Redesigning a nanobody against a DUF669 domain-containing protein

The target was a DUF669 domain-containing protein from Phascolarctobacterium faecium.

Target sequence: MAIKLVETGFSIIPEGIYIFKIVEVEYKKDFGKMIITLATKKGMKQIERYNLVKSNGEANEGAMKAFSFFAKTALNDFSLDEIDENDLIGCFVKGVIEHDRRESTKDPDKMVTFTKLTNLEPAIGFEESESSKGDPLDDLDNL

Starting nanobody, numbered sequentially: DVQLQASGGGSVQAGGSLRLSCVASQNISSMSMMGWYRQVPGSQRERVALIGRPGINYAGSVEGRFTISRDNAKNSIYLQMNNLKPEDSAVYYCRANTRRIYWGQGTQVTVSS

Folding the sequences together gives this model.
């Protein structure tokens, strides 16, 4: 059975500030690799990878710190000593997408754009900035 | 250390309901996440429902049928399980994450056709 391929006019997440939902977490324990898939409200995907173990088998302290900060931000609890990585699924973070454009190593006439996710902050949901616009039910619970 | 005491398991026919309870030995209002996992023999524990600072989170297979809640005054969380199916049969574990992850002992839920 043949599947029709579609033209990927391929868009990356535009630079800006977004709320992301964590939709998938994969911990490749044998390789020390943590792979986090995040999605914007519109469904655009960002993948964050943490290589928690160096090629020499030693812990990668920089990656561990970065992943720890990510996890504590997503769970909104900076006192945590440990997590189950699957607890991250369904959590939200706020962050900044920046573009990093480089020449392709395989084709110097092509530019490749990478996205970076920076300035992580806790978030509750996709409409965090809109939640203060007077949901009547929230006002009924005031006191 | 946090002690977690789960209860409320049992046997029920498909379509029935059960309510699980979990009592914590410490104040639960400060915990980042509490909730329920379940395990079928030969499989890894899977998330069922979590409640905490990020909000409430359900596994897709139970959404709309299960409801998690908490009562801070009783240091307890609950899982109301409605419209139970045979595939919901498992050992259900209460879990809390404060500085560390703590597990309760499991409670068996058995749903027969």
């Amino acid at each position: 059975m043949a599947i029709k391929l579609v033209e990927t006019g391929f868009s990356i997440i535009p630079e800006g500030i977004y709320i992301f939902k964590i939709v998938e977490v994969e911990y490749k324990k044998d390789f020390g690799k943590m792979i986090i898939t995040l999605a914007t409200k519109k469904g655009m995907k960002q993948i964050e990878r943490y290589n928690l173990v160096k090629s020499n088998g030693e812990a990668n302290e920089g990656a561990m710190k970065a992943f720890s900060f990510f996890a504590k931000t997503a769970l909104n609890d900076f006192s945590l000593d440990e997590i189950d990585e699957n607890d991250l699924i369904g959590c939200f973070v706020k962050g900044v997408i920046e573009h990093d454009r480089r020449e392709s190593t395989k084709d110097p006439d092509k530019m490749v754009t990478f996205t970076k996710l920076t300035n992580l902050e806790p978030a509750i949901g996709f409409e965090e900035s809109e939640s203060s616009k007077g949901d009547p039910l929230d006002d009924l619970d005031n006191l | 250390d946090v002690q977690l005491q789960a209860s409320g398991g049992g046997s029920v026919q498909a379509g029935g309901s059960l309510r699980l309870s979990c009592v914590a030995s410490q104040n639960i209002s400060s915990m980042s996440m509490m909730g329920w996992y379940r395990q079928v023999p030969g499989s890894q524990r899977e998330r069922v429902a979590l409640i905490g600072r990020p909000g409430i989170n359900y596994a897709g297979s139970v959404e709309g049928r299960f409801t998690i809640s908490r009562d801070n005054a009783k240091n307890s969380i609950y899982l109301q399980m409605n419209n139970l199916k045979p595939e919901d049969s498992a050992v259900y574990y209460c879990r809390a994450n404060t500085r560390r992850i703590y597990w309760g002992q499991g409670t068996q839920v058995t749903v027969s056709s």

All structures and binding outcomes here are computer predictions, not measurements.

Following mutation of the nanobody's arginine 53 to serine, asparagine 57 to aspartate, arginine 95 to glutamate and arginine 99 to tryptophan, the first design was predicted to bind more weakly. The three arginines had formed salt bridges with the target's Asp77, Asp81, Asp84 and Asp87. No reliable pose emerged, but trading them away while adding negative charge probably suited this acidic surface poorly. The starting nanobody remained the template.

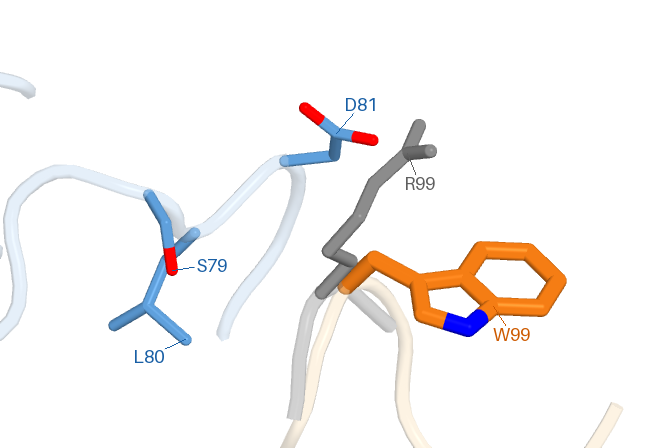
Arginine 99 to tryptophan near target Ser79, Leu80 and Asp81, with old side chains gray, new ones orange and target residues blue. Only one of the repeated predictions is pictured each time, with dashes for its possible hydrogen bonds; the text follows the consensus of the predictions, so the two can differ.

The predicted effect of mutating arginine 99 to valine and arginine 100 to tyrosine was negative. These CDR3 arginines had paired with Asp81 and Glu82 in a target loop. The model could not place the design confidently, though neither replacement could have supplied a salt bridge.

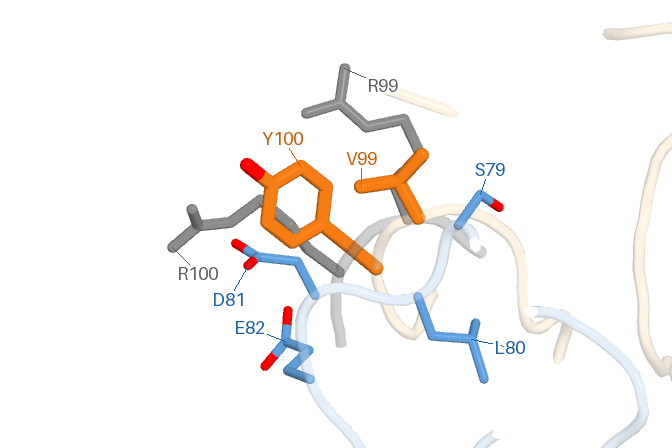
Arginine 99 to valine and arginine 100 to tyrosine, near target Asp81 and Glu82.

With arginine 99 to methionine and isoleucine 101 to histidine installed, the nanobody was modelled as an inferior binder. The binder's Ile101 had rested against target Glu82, Ile83 and Asp84. The new pose was uncertain, but a polar ring may have fitted there poorly, and methionine lacked the charge to pair with target Asp81.

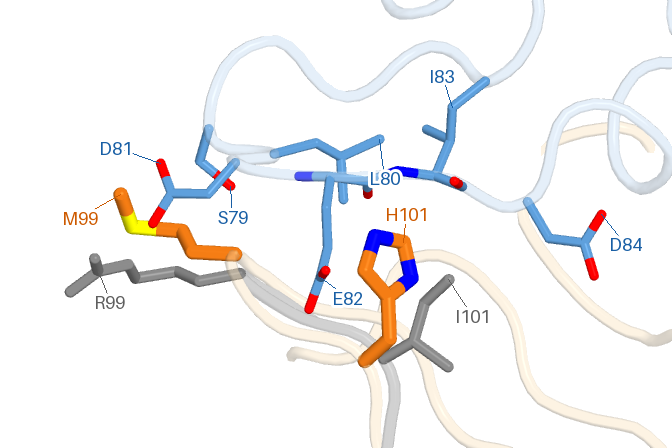
Isoleucine 101 to histidine and arginine 99 to methionine, along target Ser79 to Asp84.

After leucine 50 to proline and arginine 53 to glutamate, both in CDR2, predicted binding was weaker. The leucine had touched target Asp87, and the arginine had bonded to target Asp77 and the backbone of Asn76. With no dependable pose, charge repulsion and a proline-distorted backbone remained only plausible explanations.

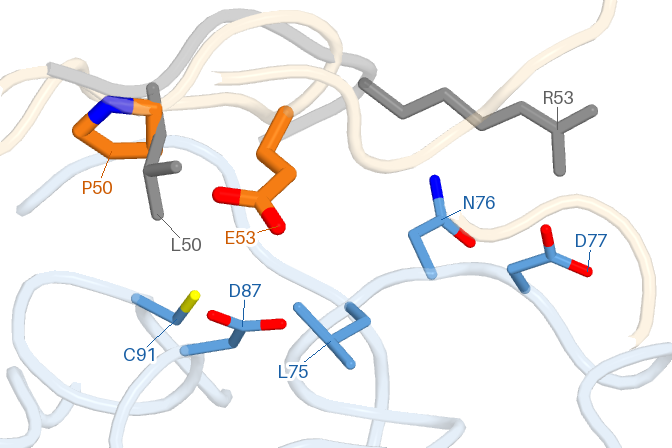
Arginine 53 to glutamate and leucine 50 to proline, near target Asn76, Asp77 and Asp87.

Mutating serine 32 to isoleucine, proline 54 to tyrosine and arginine 99 to glutamate had a negative computed effect. The serine, in CDR1, had lain against target Asp77, and the proline against target Leu75 and Cys91. The design found no clear placement. Larger side chains may have crowded these sites, while glutamate could have repelled target Asp81.

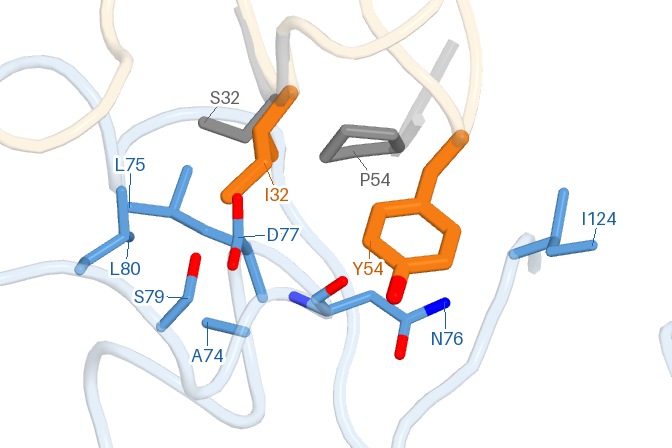
Proline 54 to tyrosine and serine 32 to isoleucine, near target Leu75 and Asp77.

Carrying proline 54 to glycine, asparagine 57 to phenylalanine, asparagine 97 to arginine and threonine 98 to leucine, the next design was expected to be a poorer binder. Glycine removed the ring that had met target Leu75 and Cys91, and phenylalanine could not reproduce asparagine's hydrogen bond to the target's Ile89 backbone. Binder positions 97 and 98 had only grazed the target. An unresolved pose left the cause open.

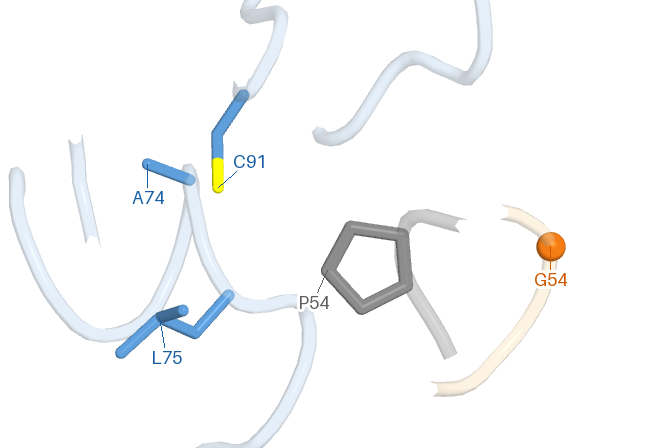
Proline 54 to glycine, near target Ala74, Leu75 and Cys91.

Following serine 32 to threonine, arginine 53 to lysine, proline 54 to aspartate and arginine 99 to glycine, modelled binding weakened. The first two mutations were conservative. The others put a charge where proline had met the target's nonpolar Leu75 and removed the partner of target Asp81. Either could have hurt, but no trustworthy pose was available.

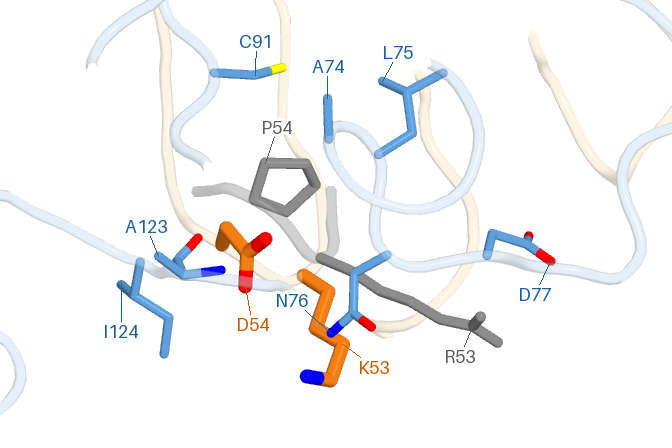
Proline 54 to aspartate and arginine 53 to lysine, near target Leu75, Asp77 and Cys91.

The predicted effect of methionine 33 to asparagine, arginine 95 to tyrosine and arginine 100 to histidine was strongly positive. The methionine had only brushed target Leu75, whereas asparagine hydrogen-bonded to Asp87, in a target helix. Tyrosine gave up salt bridges to target Asp84 and Asp87 but lay against both and hydrogen-bonded to Asp87. Histidine exchanged a salt bridge with target Glu82 for a hydrogen bond to Asp81.

The framework also engaged, with binder Tyr37 bonding to target Asp84 and binder Arg47 meeting target Asn86, although binder Arg53 lost its salt bridge to target Asp77. Close fit and hydrogen bonding apparently outweighed the lost charge pairs, though no single mutation could be credited. This design became the template.

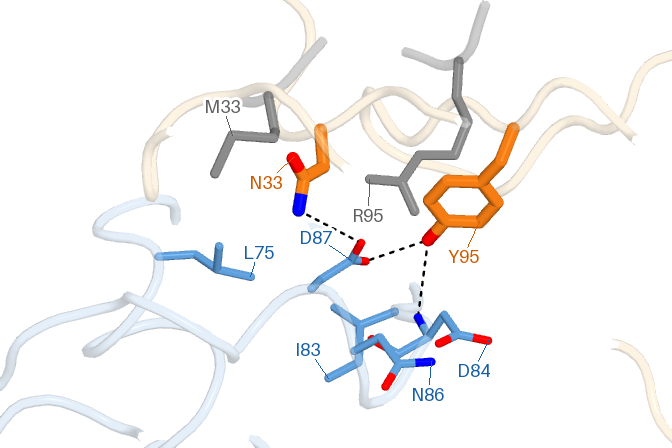
Arginine 95 to tyrosine and methionine 33 to asparagine, near target Asp84 and Asp87.

With arginine 53 to asparagine, threonine 98 to isoleucine, arginine 99 to tyrosine and isoleucine 101 to methionine installed, the design was predicted to be far inferior. In the template, binder Arg53 had contacted target Leu75 and Asn76, while binder Arg99 and Ile101 had held the target's Asp81 to Asp84 stretch. No convincing pose formed, perhaps because both areas were disturbed together.

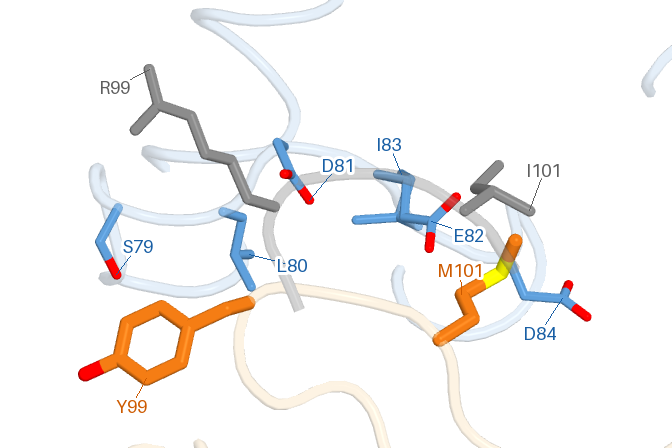
Arginine 99 to tyrosine and isoleucine 101 to methionine, along target Ser79 to Asp84.

After asparagine 33 to glutamate, arginine 99 to glycine and histidine 100 to arginine, the nanobody was expected to bind much more weakly. Its placement was unreliable. Glutamate probably clashed electrostatically with target Asp87, to which asparagine had hydrogen-bonded, and both side chains that had engaged target Asp81 were gone.

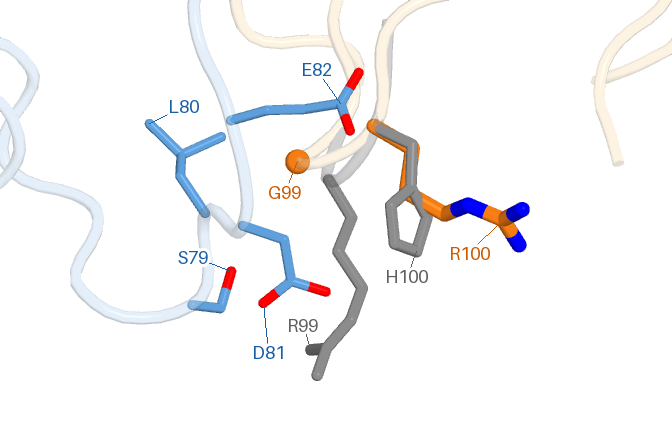
Arginine 99 to glycine and histidine 100 to arginine, near target Asp81 and Glu82.

Together, arginine 53 to tyrosine, proline 54 to alanine, asparagine 57 to serine and histidine 100 to arginine had a positive predicted effect. Tyrosine lay against target Leu75 and Asn76 without arginine's hydrogen bond to the backbone. Alanine kept contact with Gly90 and Cys91 on a target strand but lost Leu75. Serine scarcely reached target Ile89, and the restored arginine touched target Glu82 instead of Asp81. An aromatic ring may have suited the nonpolar leucine, but the contacts did not clearly explain the gain. All four mutations entered the template.

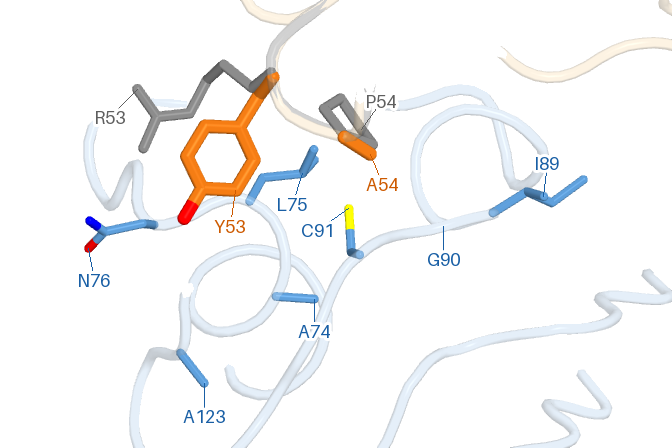
Arginine 53 to tyrosine and proline 54 to alanine, near target Leu75, Asn76, Gly90 and Cys91.

With serine 32 to threonine and asparagine 97 to arginine installed, the design was modelled as a superior binder. Threonine made no lasting contact, whereas serine had hydrogen-bonded to target Asp77. The asparagine had bonded to target Asp87 and the Glu82 backbone. Arginine instead stretched along target Leu80 and Ile83 and formed a salt bridge with Asp87. Its long hydrocarbon stem and charged tip seemed well matched to this mixed surface, although it was not tested alone. Both mutations were carried forward.

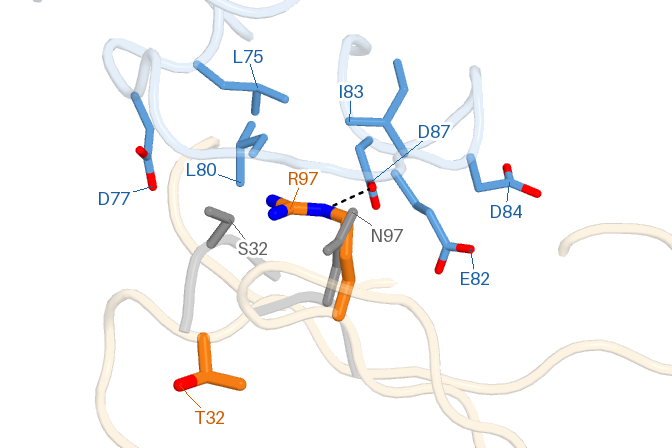
Asparagine 97 to arginine and serine 32 to threonine, near target Asp77, Leu80, Ile83 and Asp87.

Following leucine 50 to isoleucine, tyrosine 95 to arginine, arginine 100 to methionine and isoleucine 101 to lysine, predicted binding fell sharply, with no settled pose. The leucine had touched target Asn86, and the arginine had contributed little contact. Losing the tyrosine and isoleucine, which both lay against target Asp84, seemed the likelier problem, despite their positively charged replacements.

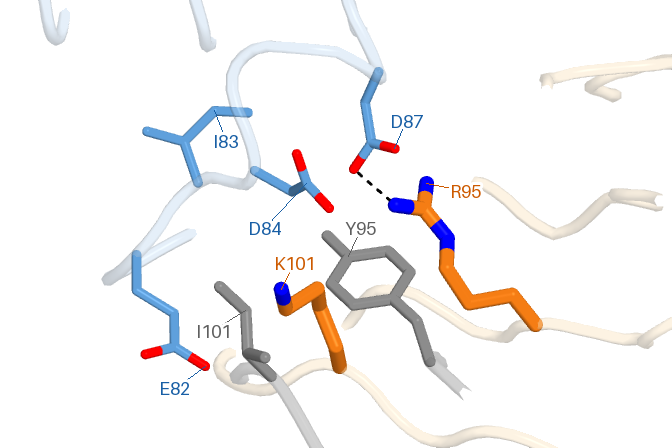
Isoleucine 101 to lysine and tyrosine 95 to arginine, near target Ile83, Asp84 and Asp87.

The computed effect of threonine 98 to methionine, arginine 100 to histidine and isoleucine 101 to arginine was strongly negative. The first two positions had only skimmed the target, and histidine had been tolerated earlier. Although the pose was indeterminate, this suggested that a compact hydrophobic residue at 101 suited target Ile83 better than a long, charged one.

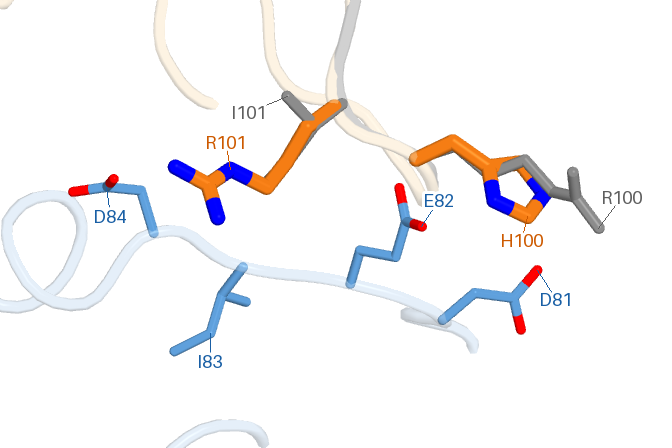
Isoleucine 101 to arginine and arginine 100 to histidine, along target Asp81 to Asp84.

Bearing tyrosine 53 to lysine, tyrosine 95 to arginine and arginine 97 to asparagine, the nanobody was predicted to be a far poorer binder. Lysine left target Leu75 and Cys91 for Asn76 and a salt bridge with Asp77, which binder Thr32 also reached. The new arginine paired with target Asp87, while asparagine bonded only to the target's Glu82 backbone. Binder Asn33 and Tyr37 lost their hydrogen bonds to target Asp87 and Asp84. The new charge pairs apparently could not repay the loss of close fit.

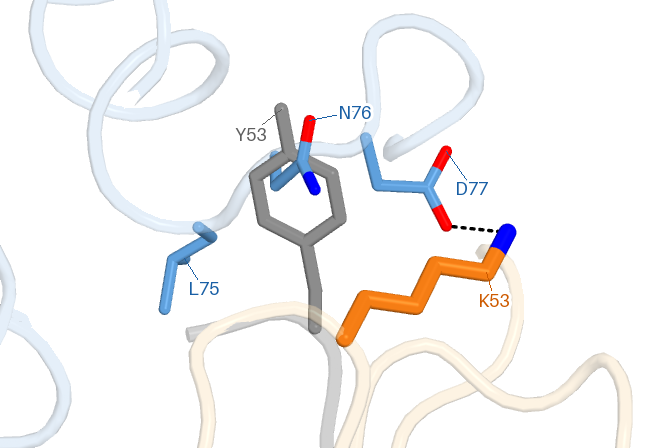
Tyrosine 53 to lysine, near target Leu75, Asn76 and Asp77.

After tyrosine 53 to tryptophan and arginine 97 to glutamine, modelled binding was much weaker, and the complex could not be confidently resolved. Tryptophan may have been too bulky beside target Leu75 and Cys91. Glutamine, shorter and neutral, could not have kept the salt bridge to target Asp87.

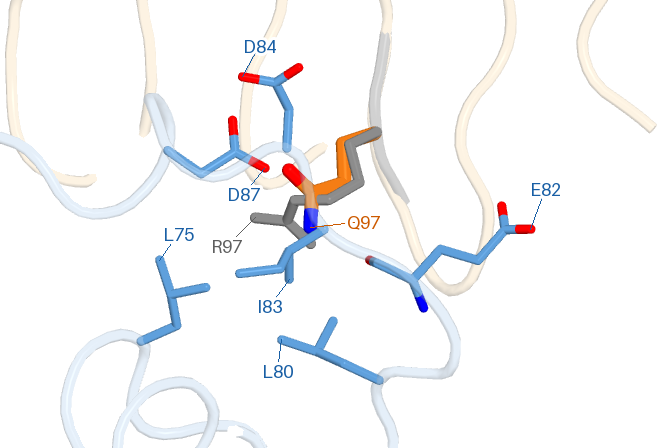
Arginine 97 to glutamine, near target Leu80, Ile83 and Asp87.

The predicted effect of leucine 50 to glutamine, tyrosine 95 to lysine, arginine 99 to tyrosine and arginine 100 to lysine was negative. Glutamine added a hydrogen bond to the target's Asn86 backbone, and Lys100 touched target Glu82. Lys95 replaced the ring's close contacts with salt bridges to target Asp84 and Asp87. Tyr99 kept the backbone hydrogen bonds to target Asp81 and Glu82 but lost the Asp81 salt bridge and the snug fit along Ser79 to Asp81. Again, added polar bonds seemed not to compensate.

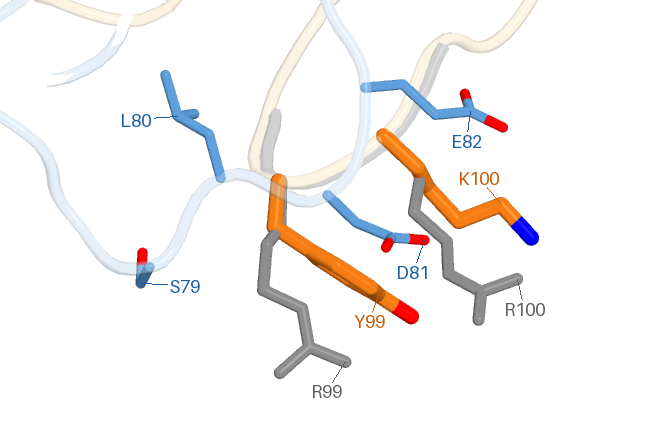
Arginine 99 to tyrosine and arginine 100 to lysine, along target Ser79 to Glu82.

With alanine 54 to leucine, tyrosine 95 to phenylalanine, arginine 97 to lysine and arginine 99 to lysine installed, the design was expected to be greatly inferior. No firm pose emerged. Leucine may have crowded target Gly90 and Cys91, and phenylalanine lacked a hydroxyl for target Asp87. The lysines preserved charge but not arginine's broad, multiply hydrogen-bonding tip.

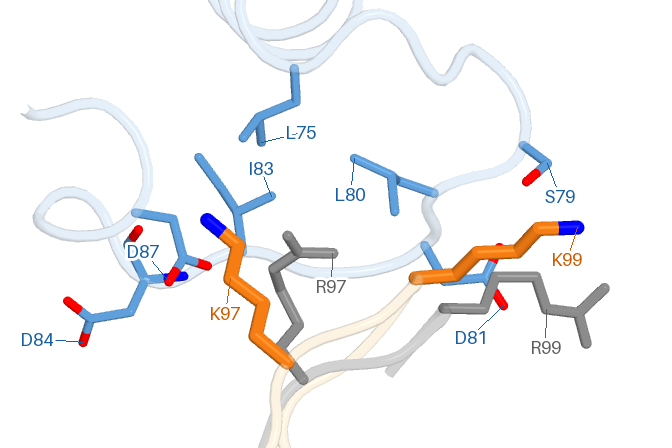
Arginine 97 to lysine and arginine 99 to lysine, near target Leu80, Asp81 and Asp87.

The best design was therefore the template completed by serine 32 to threonine and asparagine 97 to arginine. It also carried Asn33, Tyr53, Ala54, Ser57 and Tyr95, had a confidently modelled interface, and was predicted to bind far better than the start.

Final sequence: DVQLQASGGGSVQAGGSLRLSCVASQNISSMTNMGWYRQVPGSQRERVALIGYAGISYAGSVEGRFTISRDNAKNSIYLQMNNLKPEDSAVYYCYARTRRIYWGQGTQVTVSS

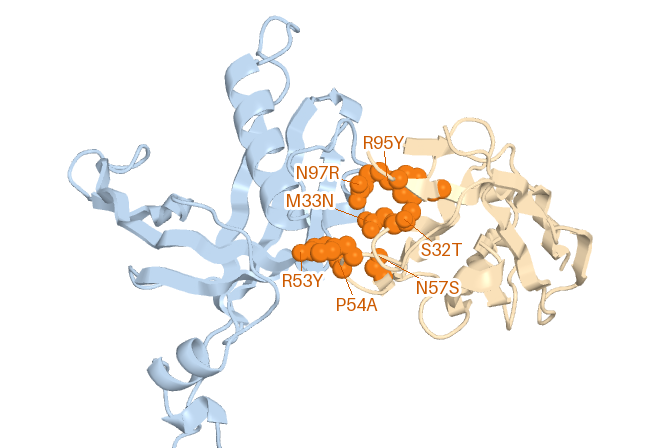
The final complex, with the target pale blue, the binder pale orange and the mutated side chains as orange spheres.

The predictions favored a binder that fitted closely along the target's Leu80 to Asp87 stretch. Target Asp87 was best served by binder Asn33, Tyr95 and Arg97, which combined neutral hydrogen bonding with a salt bridge. Arg99 paired with target Asp81, hydrophobic Ile101 covered target Ile83, and both bonded to the target loop's backbone. Framework Tyr37 and Arg47 held target Asp84 and Asn86. In CDR2, tyrosine at 53 and a small residue at 54 suited the target's Leu75, Gly90 and Cys91.

Because mutations always came in groups, these preferences were inferences. The predictions disfavored adding acidic side chains, replacing Arg99 or Ile101, placing bulk at 54, and trading the tyrosines for positive residues merely because the target surface was acidic.